User: The target is RNA polymerase subunit sigma-24 from Lewinellaceae, and the starting design is a 63-residue minibinder.

Target: MLDDETLMRAVQAGQADRLAELFRRYRQPVFTFLVRRLHGNRATAEDILQDTFERVLRYRASFKPEQSFKVWVFTIARNSLNDHCKRAGKLPISEEVVINDLPLITSSAQKDWEKREELEQGQAALATLNPAYREVLDLAWKRKLKYREIATILGTTEGNVKVKMHRACQQLQKNYQKIAR

Starting design: MPEFDIDVSGMSKEELKEYLMRKINRSYNEWYEAYKAGEDDSDIVRELMDKYMAFLSFYLSLL

The two are predicted to dock like this:
Amino acid sequence: MLDDETLMRAVQAGQADRLAELFRRYRQPVFTFLVRRLHGNRATAEDILQDTFERVLRYRASFKPEQSFKVWVFTIARNSLNDHCKRAGKLPISEEVVINDLPLITSSAQKDWEKREELEQGQAALATLNPAYREVLDLAWKRKLKYREIATILGTTEGNVKVKMHRACQQLQKNYQKIAR
Amino acid sequence: MPEFDIDVSGMSKEELKEYLMRKINRSYNEWYEAYKAGEDDSDIVRELMDKYMAFLSFYLSLL
């Protein structure tokens, strides 16, 4: 199979059908990244995912041969999320406080609440992390990005990413120890 | 699925949780030592982080 950058070059050359393959590869990882920042709001996460790939097509000429498509698409996804949060009057994703406890989105909310109650005994450690810490853990662990690449996505320095990653793992371990009694 | 260094198939749920707790703490310390050594982007750090997160994730799935 062609690598992501080869597919993206084909999209740049006018083979727009190749974007469908990039979407199939990235829809789930990008959706997971978004929905975690949106406290489980799947409908909004789907809207922002769609906006992300519309931006990929719109800005395709800006993708450079030396860039990683993974870094580029997650950068666009984060920017689309931040733009959405600004329009909704919410704070951008940053090192600031995030409310982690809000679960409910639909008329199926009672079923989701009951399932969430069972899961929160096992998931409380992750749910109480500072959002900026969850963000760096997700990018490093689930997306396997290097600290330099994470710094690009977050618009910060590699040194800041390293310190934040250390603090994120420390907080995660502390939270785990509270539930492991 | 984490890579187990012993046969866990005969363990009770409580034995498995205790084994996982030891592996979580040990892998955290291994990762932290690599962080202090300045190897935070190496293949070793990546493996240690994956190991830690795999054990932790599996433990949480049992609760």
């Amino acid at each position: 199979m062609l690598d992501d950058e080869t597919l993206m070059r084909a999209v740049q050359a006018g083979q727009a059908d190749r974007l469908a393959e990039l979407f199939r590869r990235y829809r789930q990882p990008v959706f997971t990244f978004l929905v975690r920042r949106l406290h489980g709001n799947r409908a909004t996460a789907e809207d922002i995912l769609q906006d992300t790939f519309e931006r990929v097509l719109r800005y395709r000429a800006s993708f450079k041969p030396e860039q990683s498509f993974k870094v580029w698409v997650f950068t666009i996804a984060r920017n689309s999320l931040n733009d959405h949060c600004k329009r909704a009057g919410k704070l951008p994703i940053s090192e600031e406080v995030v409310i982690n406890d809000l679960p409910l989105i639909t008329s199926s909310a009672q079923k989701d609440w009951e399932k969430r109650e069972e899961l929160e005994q096992g998931q409380a450690a992750l749910a109480t992390l500072n959002p900026a810490y969850r963000e760096v853990l997700d990018l490093a662990w689930k997306r396997k990005l290097k600290y330099r690449e994470i710094a690009t996505i977050l618009g910060t320095t590699e040194g800041n990413v390293k310190v934040k990653m250390h603090r994120a793992c420390q907080q995660l371990q502390k939270n785990y120890q509270k539930i492991a009694r | 699925m984490p890579e187990f260094d012993i046969d866990v198939s005969g363990m009770s749920k409580e034995e498995l949780k205790e084994y996982l707790m030891r592996k979580i703490n040990r892998s955290y310390n291994e990762w932290y030592e690599a962080y202090k050594a300045g190897e935070d982007d190496s293949d070793i750090v990546r493996e240690l982080m994956d190991k830690y997160m795999a054990f932790l994730s599996f433990y949480l799935s049992l609760l």

How does the design sit on the target?

Expert: Every structure and outcome here is computed, with nothing measured in an assay. Two binder helices lie against a mostly helical target surface. Residues numbered above 100 are always the target's, and the rest are the binder's.

On the first helix, Ile24 meets Tyr176, Asn25 and Tyr28 reach Gln173, and Trp31, Tyr32 and Tyr35 gather around His166. On the second, Arg46 hydrogen-bonds to the target's backbone and Tyr52 to Gln173, while Met49, Met53, Leu56 and Tyr59 cover a largely hydrophobic stretch including Trp141, Met165, Leu172 and Tyr176. This design is the initial baseline.

User: What happens with Asp41 to Phe?

Expert: The candidate is expected to be a much weaker binder. Asp41 sits in a loop without any lasting target contact, and with Phe there the binder cannot be placed reliably. The contacts don't explain this, though an aromatic ring may disturb the turn between the helices.

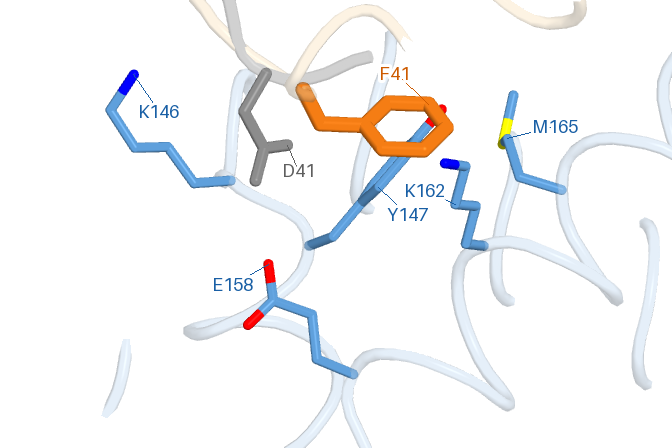
Asp41 to Phe is overlaid on the earlier design's pose, with the old side chain gray, the new one orange, and target residues including Lys146, Tyr147 and Lys162 blue. Only one of the repeated predictions is pictured each time, with dashes for its possible hydrogen bonds; the discussion ignores those that don't recur across predictions.

User: And Ile24 to Leu?

Expert: The modelled interface deteriorates sharply. Either side chain rests against the target's Tyr176. Tyr59 loses its contact with that ring, while Met49 and Tyr52 pick up contacts. The two residues are equal in size, so the shape of Ile may be what matters.

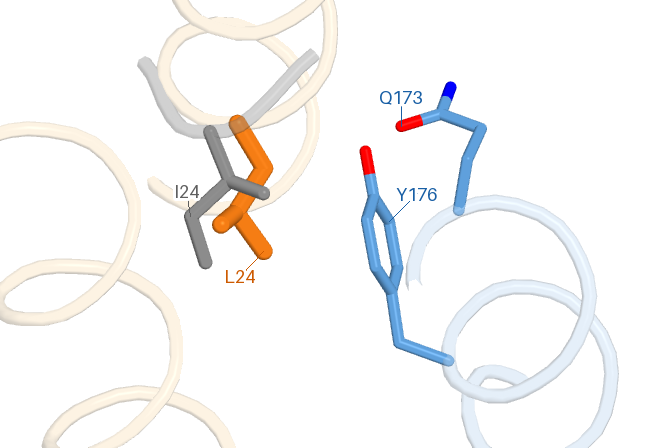
Ile24 to Leu is shown beside target residues Gln173 and Tyr176.

User: What about Met21 to Lys together with Met49 to Lys?

Expert: This pair is expected to give a weaker binder, so neither swap is kept. On the first helix, Met21 only grazes Tyr176 and Ala180, whereas Lys21 hydrogen-bonds to the Ala180 backbone. Met49 nestles among Ala140, Trp141 and Met165, while Lys49 lies against Met165 and Cys169. Putting a charge in that greasy patch is a plausible cost, but this candidate doesn't separate the swaps.

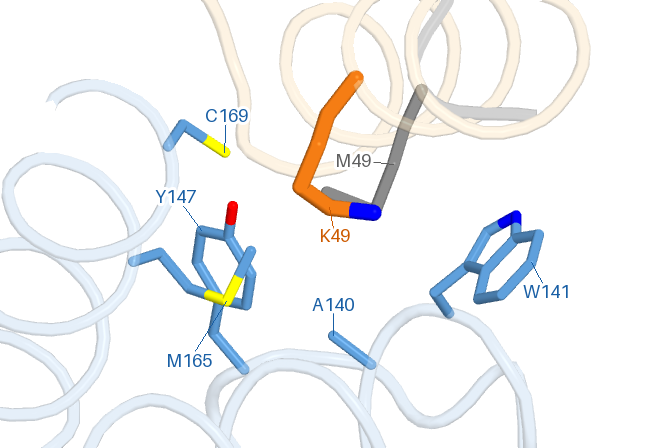
Met49 to Lys appears among target residues Ala140, Trp141, Met165 and Cys169.

User: How does Leu56 to Phe fare?

Expert: The modelled interface deteriorates. Phe touches Leu172 and Tyr176 just as Leu does, and Tyr52 gains a contact with Leu172. Both side chains are hydrophobic, so perhaps the larger, rigid ring fits the space less comfortably.

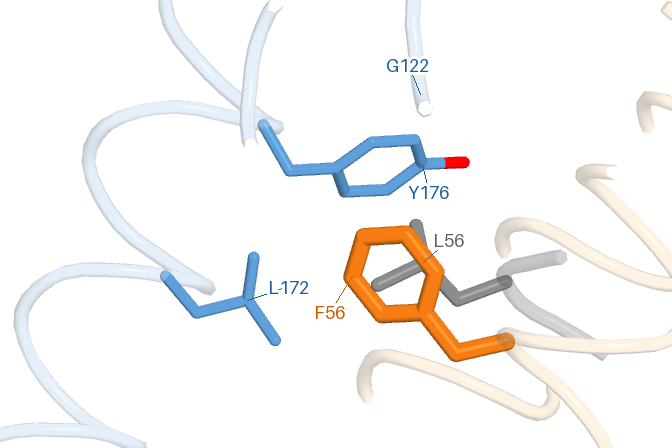
Leu56 to Phe is drawn with target residues Gly122, Leu172 and Tyr176.

User: Tyr35 to Met?

Expert: A far weaker binder is expected. Tyr35 leans on the target's His166, and the Met candidate has no dependable bound arrangement. A flat ring may support the histidine in a way that a flexible chain cannot.

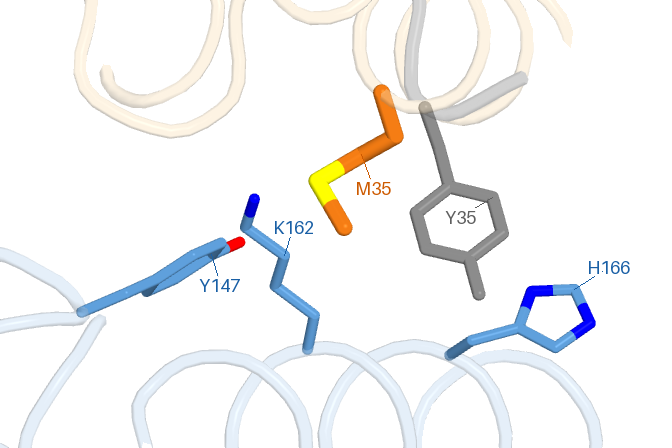
Tyr35 to Met is shown with target residues Tyr147, Lys162 and His166.

User: What if Met21 to Lys comes with Arg46 to Gln?

Expert: The modelled interface improves, and this candidate becomes the baseline. Lys21 again bonds to the Ala180 backbone. Arg46 bonds to the backbone of Ala140 and Leu145 and touches Lys144; Gln46 bonds to the backbone of Leu145 and Tyr147 and rests on Tyr147. The binder's Asp43 also gains a salt bridge with Lys146.

An amide can both donate and accept hydrogen bonds, which may suit this stretch of backbone. Neither swap is seen alone, so the credit stays with the pair, but the result suggests that Lys49 is the liability in the earlier pairing.

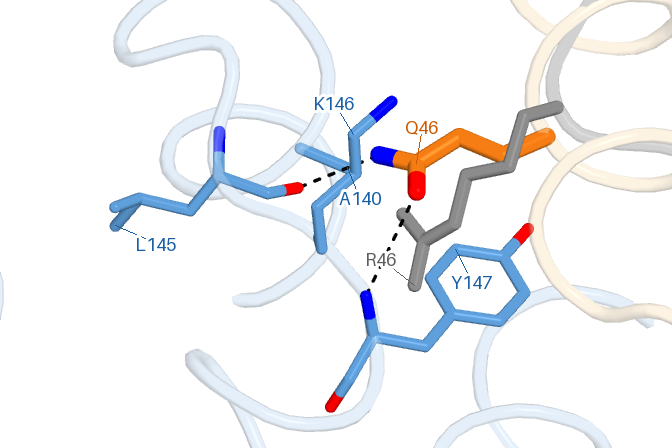
Arg46 to Gln is shown near target residues Ala140, Leu145, Lys146 and Tyr147, with the old binder overlaid on the new pose.

User: What does Glu39 to Asp do?

Expert: Predicted binding is about the same, so Glu39 stays. Its backbone hydrogen-bonds to Lys162 from the loop, while Asp39 makes no persistent contact. That bond appears to contribute little.

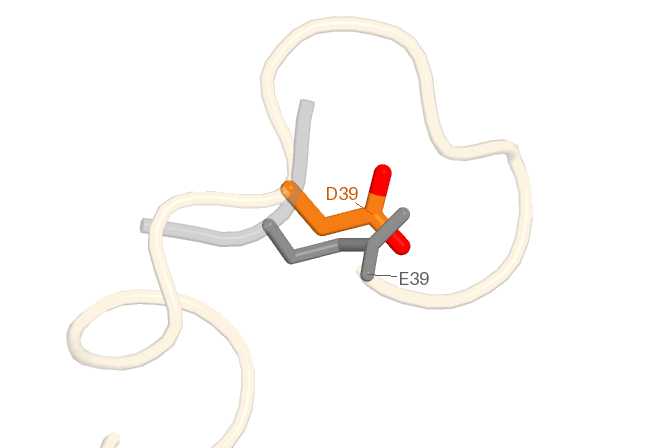
Glu39 to Asp is shown with no target residue near enough to draw.

User: And Lys21 to Phe with Ala54 to Val?

Expert: The modelled interface deteriorates badly. Phe21 lies against Tyr176 and Ala180 but gives up the hydrogen bond. On the second helix, Ala54 sits snugly against Trp141, whereas Val54 only brushes it. The lost bond or the branched valine, which is less at home in a helix, could be responsible, or both.

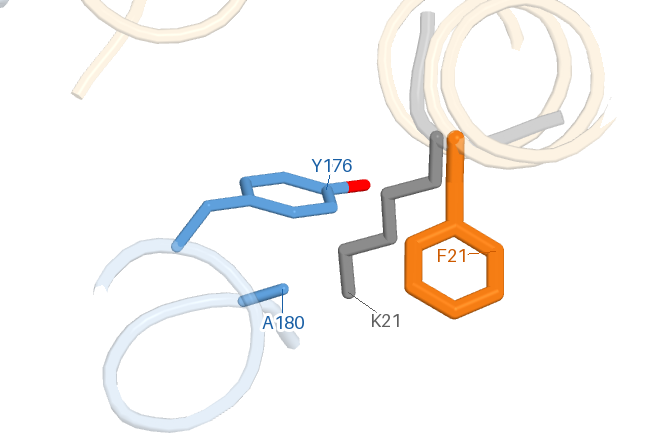
Lys21 to Phe appears beside target residues Tyr176 and Ala180.

User: Asp40 to Asn?

Expert: The modelled interface is essentially unchanged, and the baseline stands. Either loop residue just skims Lys162, so the negative charge seems dispensable despite the nearby lysine.

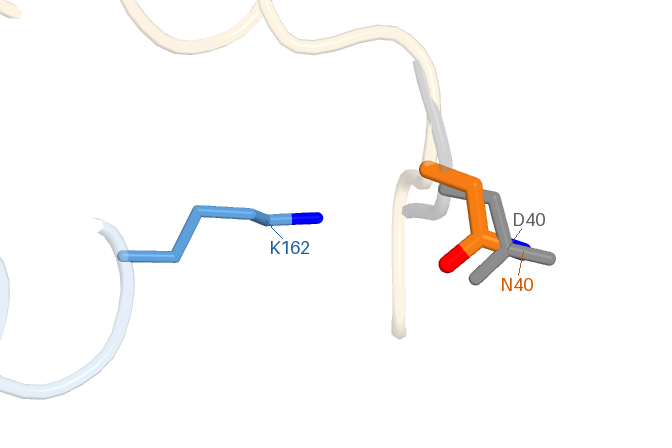
Asp40 to Asn is drawn with the target's Lys162.

User: How about Tyr32 to Asp?

Expert: This candidate is expected to be a stronger binder, and Asp32 is carried forward. Tyr32 simply lies against His166, while Asp32 forms a hydrogen bond with it. Trp31 also gains contact with Met165, although the salt bridge between Asp43 and Lys146 disappears. A carboxylate is a good partner for a histidine ring's NH, which probably explains the gain.

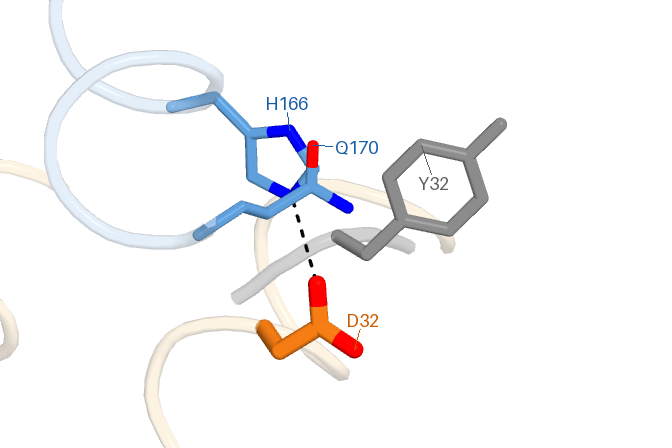
Tyr32 to Asp is shown beside target residues His166 and Gln170.

User: What comes of Ile24 to Pro?

Expert: A much weaker binder is predicted. Pro still touches Tyr176, but Lys21 trades its bond to Ala180 for one from its own backbone to Tyr176. Tyr28 and Asp43 gain contacts without making up the difference. Proline lacks the backbone NH that a helix relies on, so it likely distorts the first helix.

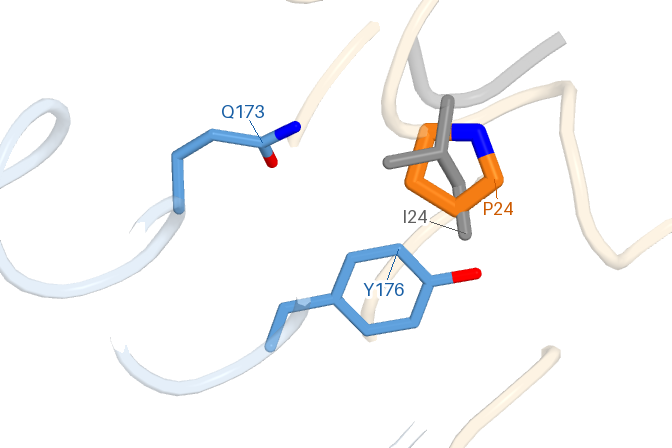
Ile24 to Pro appears with target residues Gln173 and Tyr176.

User: And Ile24 to Trp with Leu62 to Trp?

Expert: The modelled interface deteriorates severely. Trp24 keeps the Tyr176 contact and adds a hydrogen bond to Gln173, and Leu63 reaches Leu119. However, Lys21 loses its bond to Ala180, Tyr52 no longer rests on Gln173, and Met53 leaves Leu172. Position 62, near the end of the second helix, has no sustained contact either way. Crowding at 24 seems likely, though Trp62 cannot be cleared.

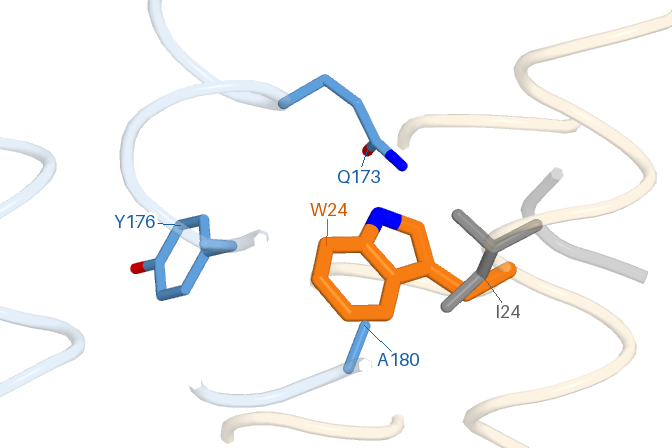
Ile24 to Trp is drawn with target residues Gln173, Tyr176 and Ala180.

User: Leu56 to Met?

Expert: Expected binding holds level, and Leu56 remains. Met touches the same Leu172 and Tyr176. Taken with the Phe result, this suggests that the site prefers a medium-sized aliphatic chain to a ring.

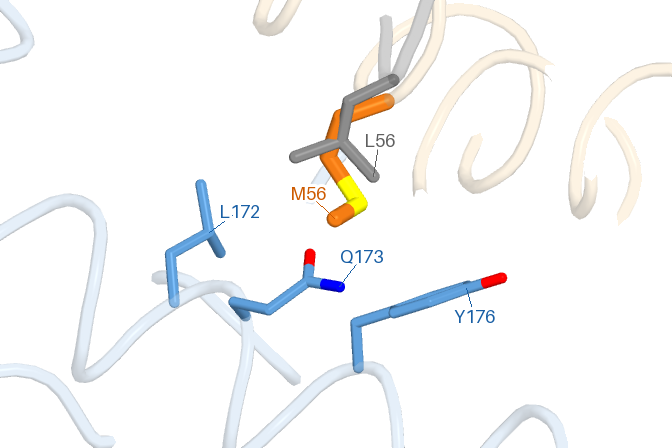
Leu56 to Met is shown among target residues Leu172, Gln173 and Tyr176.

User: What about Trp31 to Tyr?

Expert: The modelled interface improves, so Tyr31 joins the baseline. Trp31 contacts Met165, His166 and Cys169. Tyr31 lets go of Met165, keeps the others and hydrogen-bonds to the His166 backbone. Tyr28 also gains contact with Cys169, and Ser42 with Glu158. The smaller ring may let the binder settle closer while its hydroxyl supplies a polar anchor.

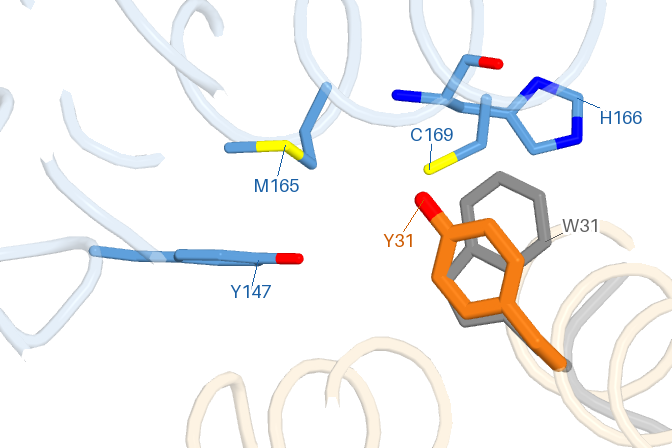
Trp31 to Tyr appears with target residues Tyr147, Met165, His166 and Cys169.

User: How does Asn25 to Trp compare?

Expert: It is expected to bind about as well as the baseline, which keeps Asn25. The hydrogen bond to Gln173 gives way to a ring lying against Gln177, apparently an even trade.

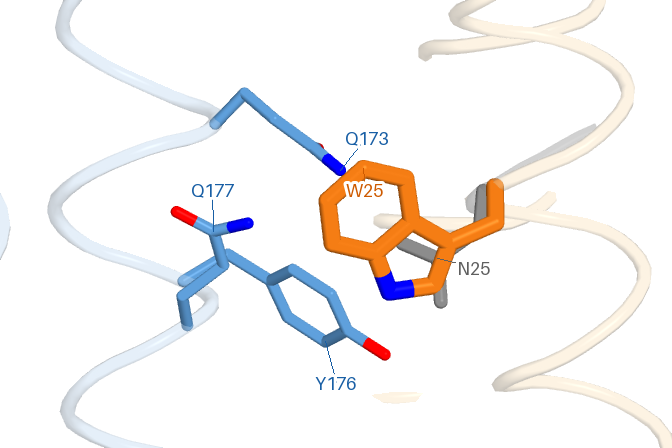
Asn25 to Trp is shown near target residues Gln173, Tyr176 and Gln177.

User: Tyr28 to His?

Expert: The modelled interface is neither better nor worse, so Tyr28 stays. Tyr spans Cys169, Gln170 and Gln173, while the smaller His reaches only Gln173. New contacts from Met49 to Cys169 and from Tyr52 to Leu172 may compensate.

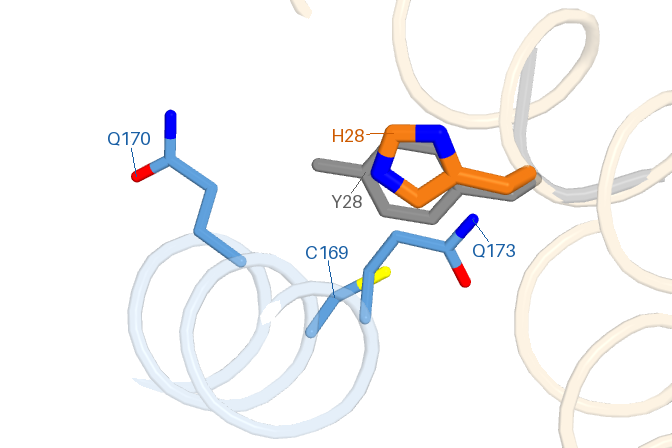
Tyr28 to His is drawn beside target residues Cys169, Gln170 and Gln173.

User: And Ala54 to Ser?

Expert: Predicted binding hardly moves, and Ala54 is retained. Both residues fit against the target's Trp141, so a small side chain seems acceptable here even with a hydroxyl.

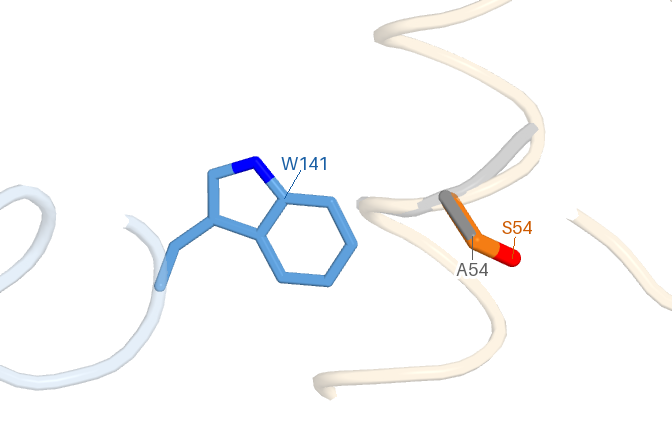
Ala54 to Ser is shown with the target's Trp141.

User: Which design comes out best overall?

Expert: It is the baseline carrying Met21 to Lys, Trp31 to Tyr, Tyr32 to Asp and Arg46 to Gln. It is expected to be a much stronger binder than the start, and its interface is modelled with confidence.

Best design: MPEFDIDVSGMSKEELKEYLKRKINRSYNEYDEAYKAGEDDSDIVQELMDKYMAFLSFYLSLL

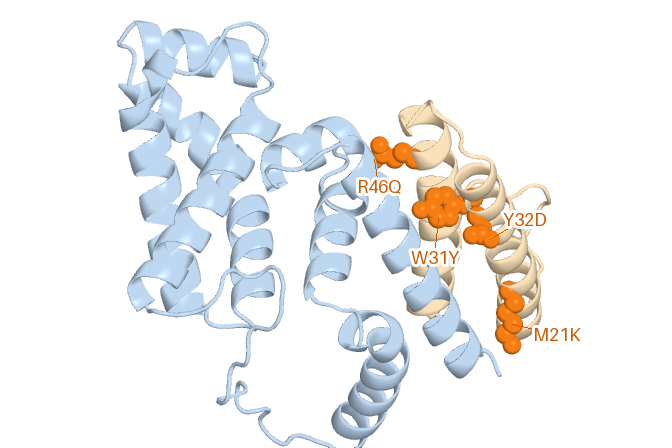
The whole final complex shows the target in pale blue and the binder in pale orange, with side chains that differ from the start as orange spheres.

User: What does this target want from a binder?

Expert: The predictions favor a close-fitting hydrophobic center with hydrogen bonds around it. In the center, they favor Ile24 against the target's Tyr176, Met49 against Met165, Met53 against Trp141 and Leu172, a small Ala or Ser at 54, and Leu or Met at 56.

Around the target's His166, they favor tyrosines at 31 and 35 and a hydrogen-bonding Asp at 32. At the edges, they favor Lys21 and Gln46 as a pair, bonding to the target's backbone at Ala180 and at Leu145 and Tyr147, respectively. Positions 25, 28, 39 and 40 tolerate the swaps tried.

They disfavor Leu or Pro at 24, Phe at 41 or 56, and Met in place of the ring at 35. Trp at 24, Lys at 49, and Phe21 with Val54 also look best avoided, although that evidence comes from paired swaps.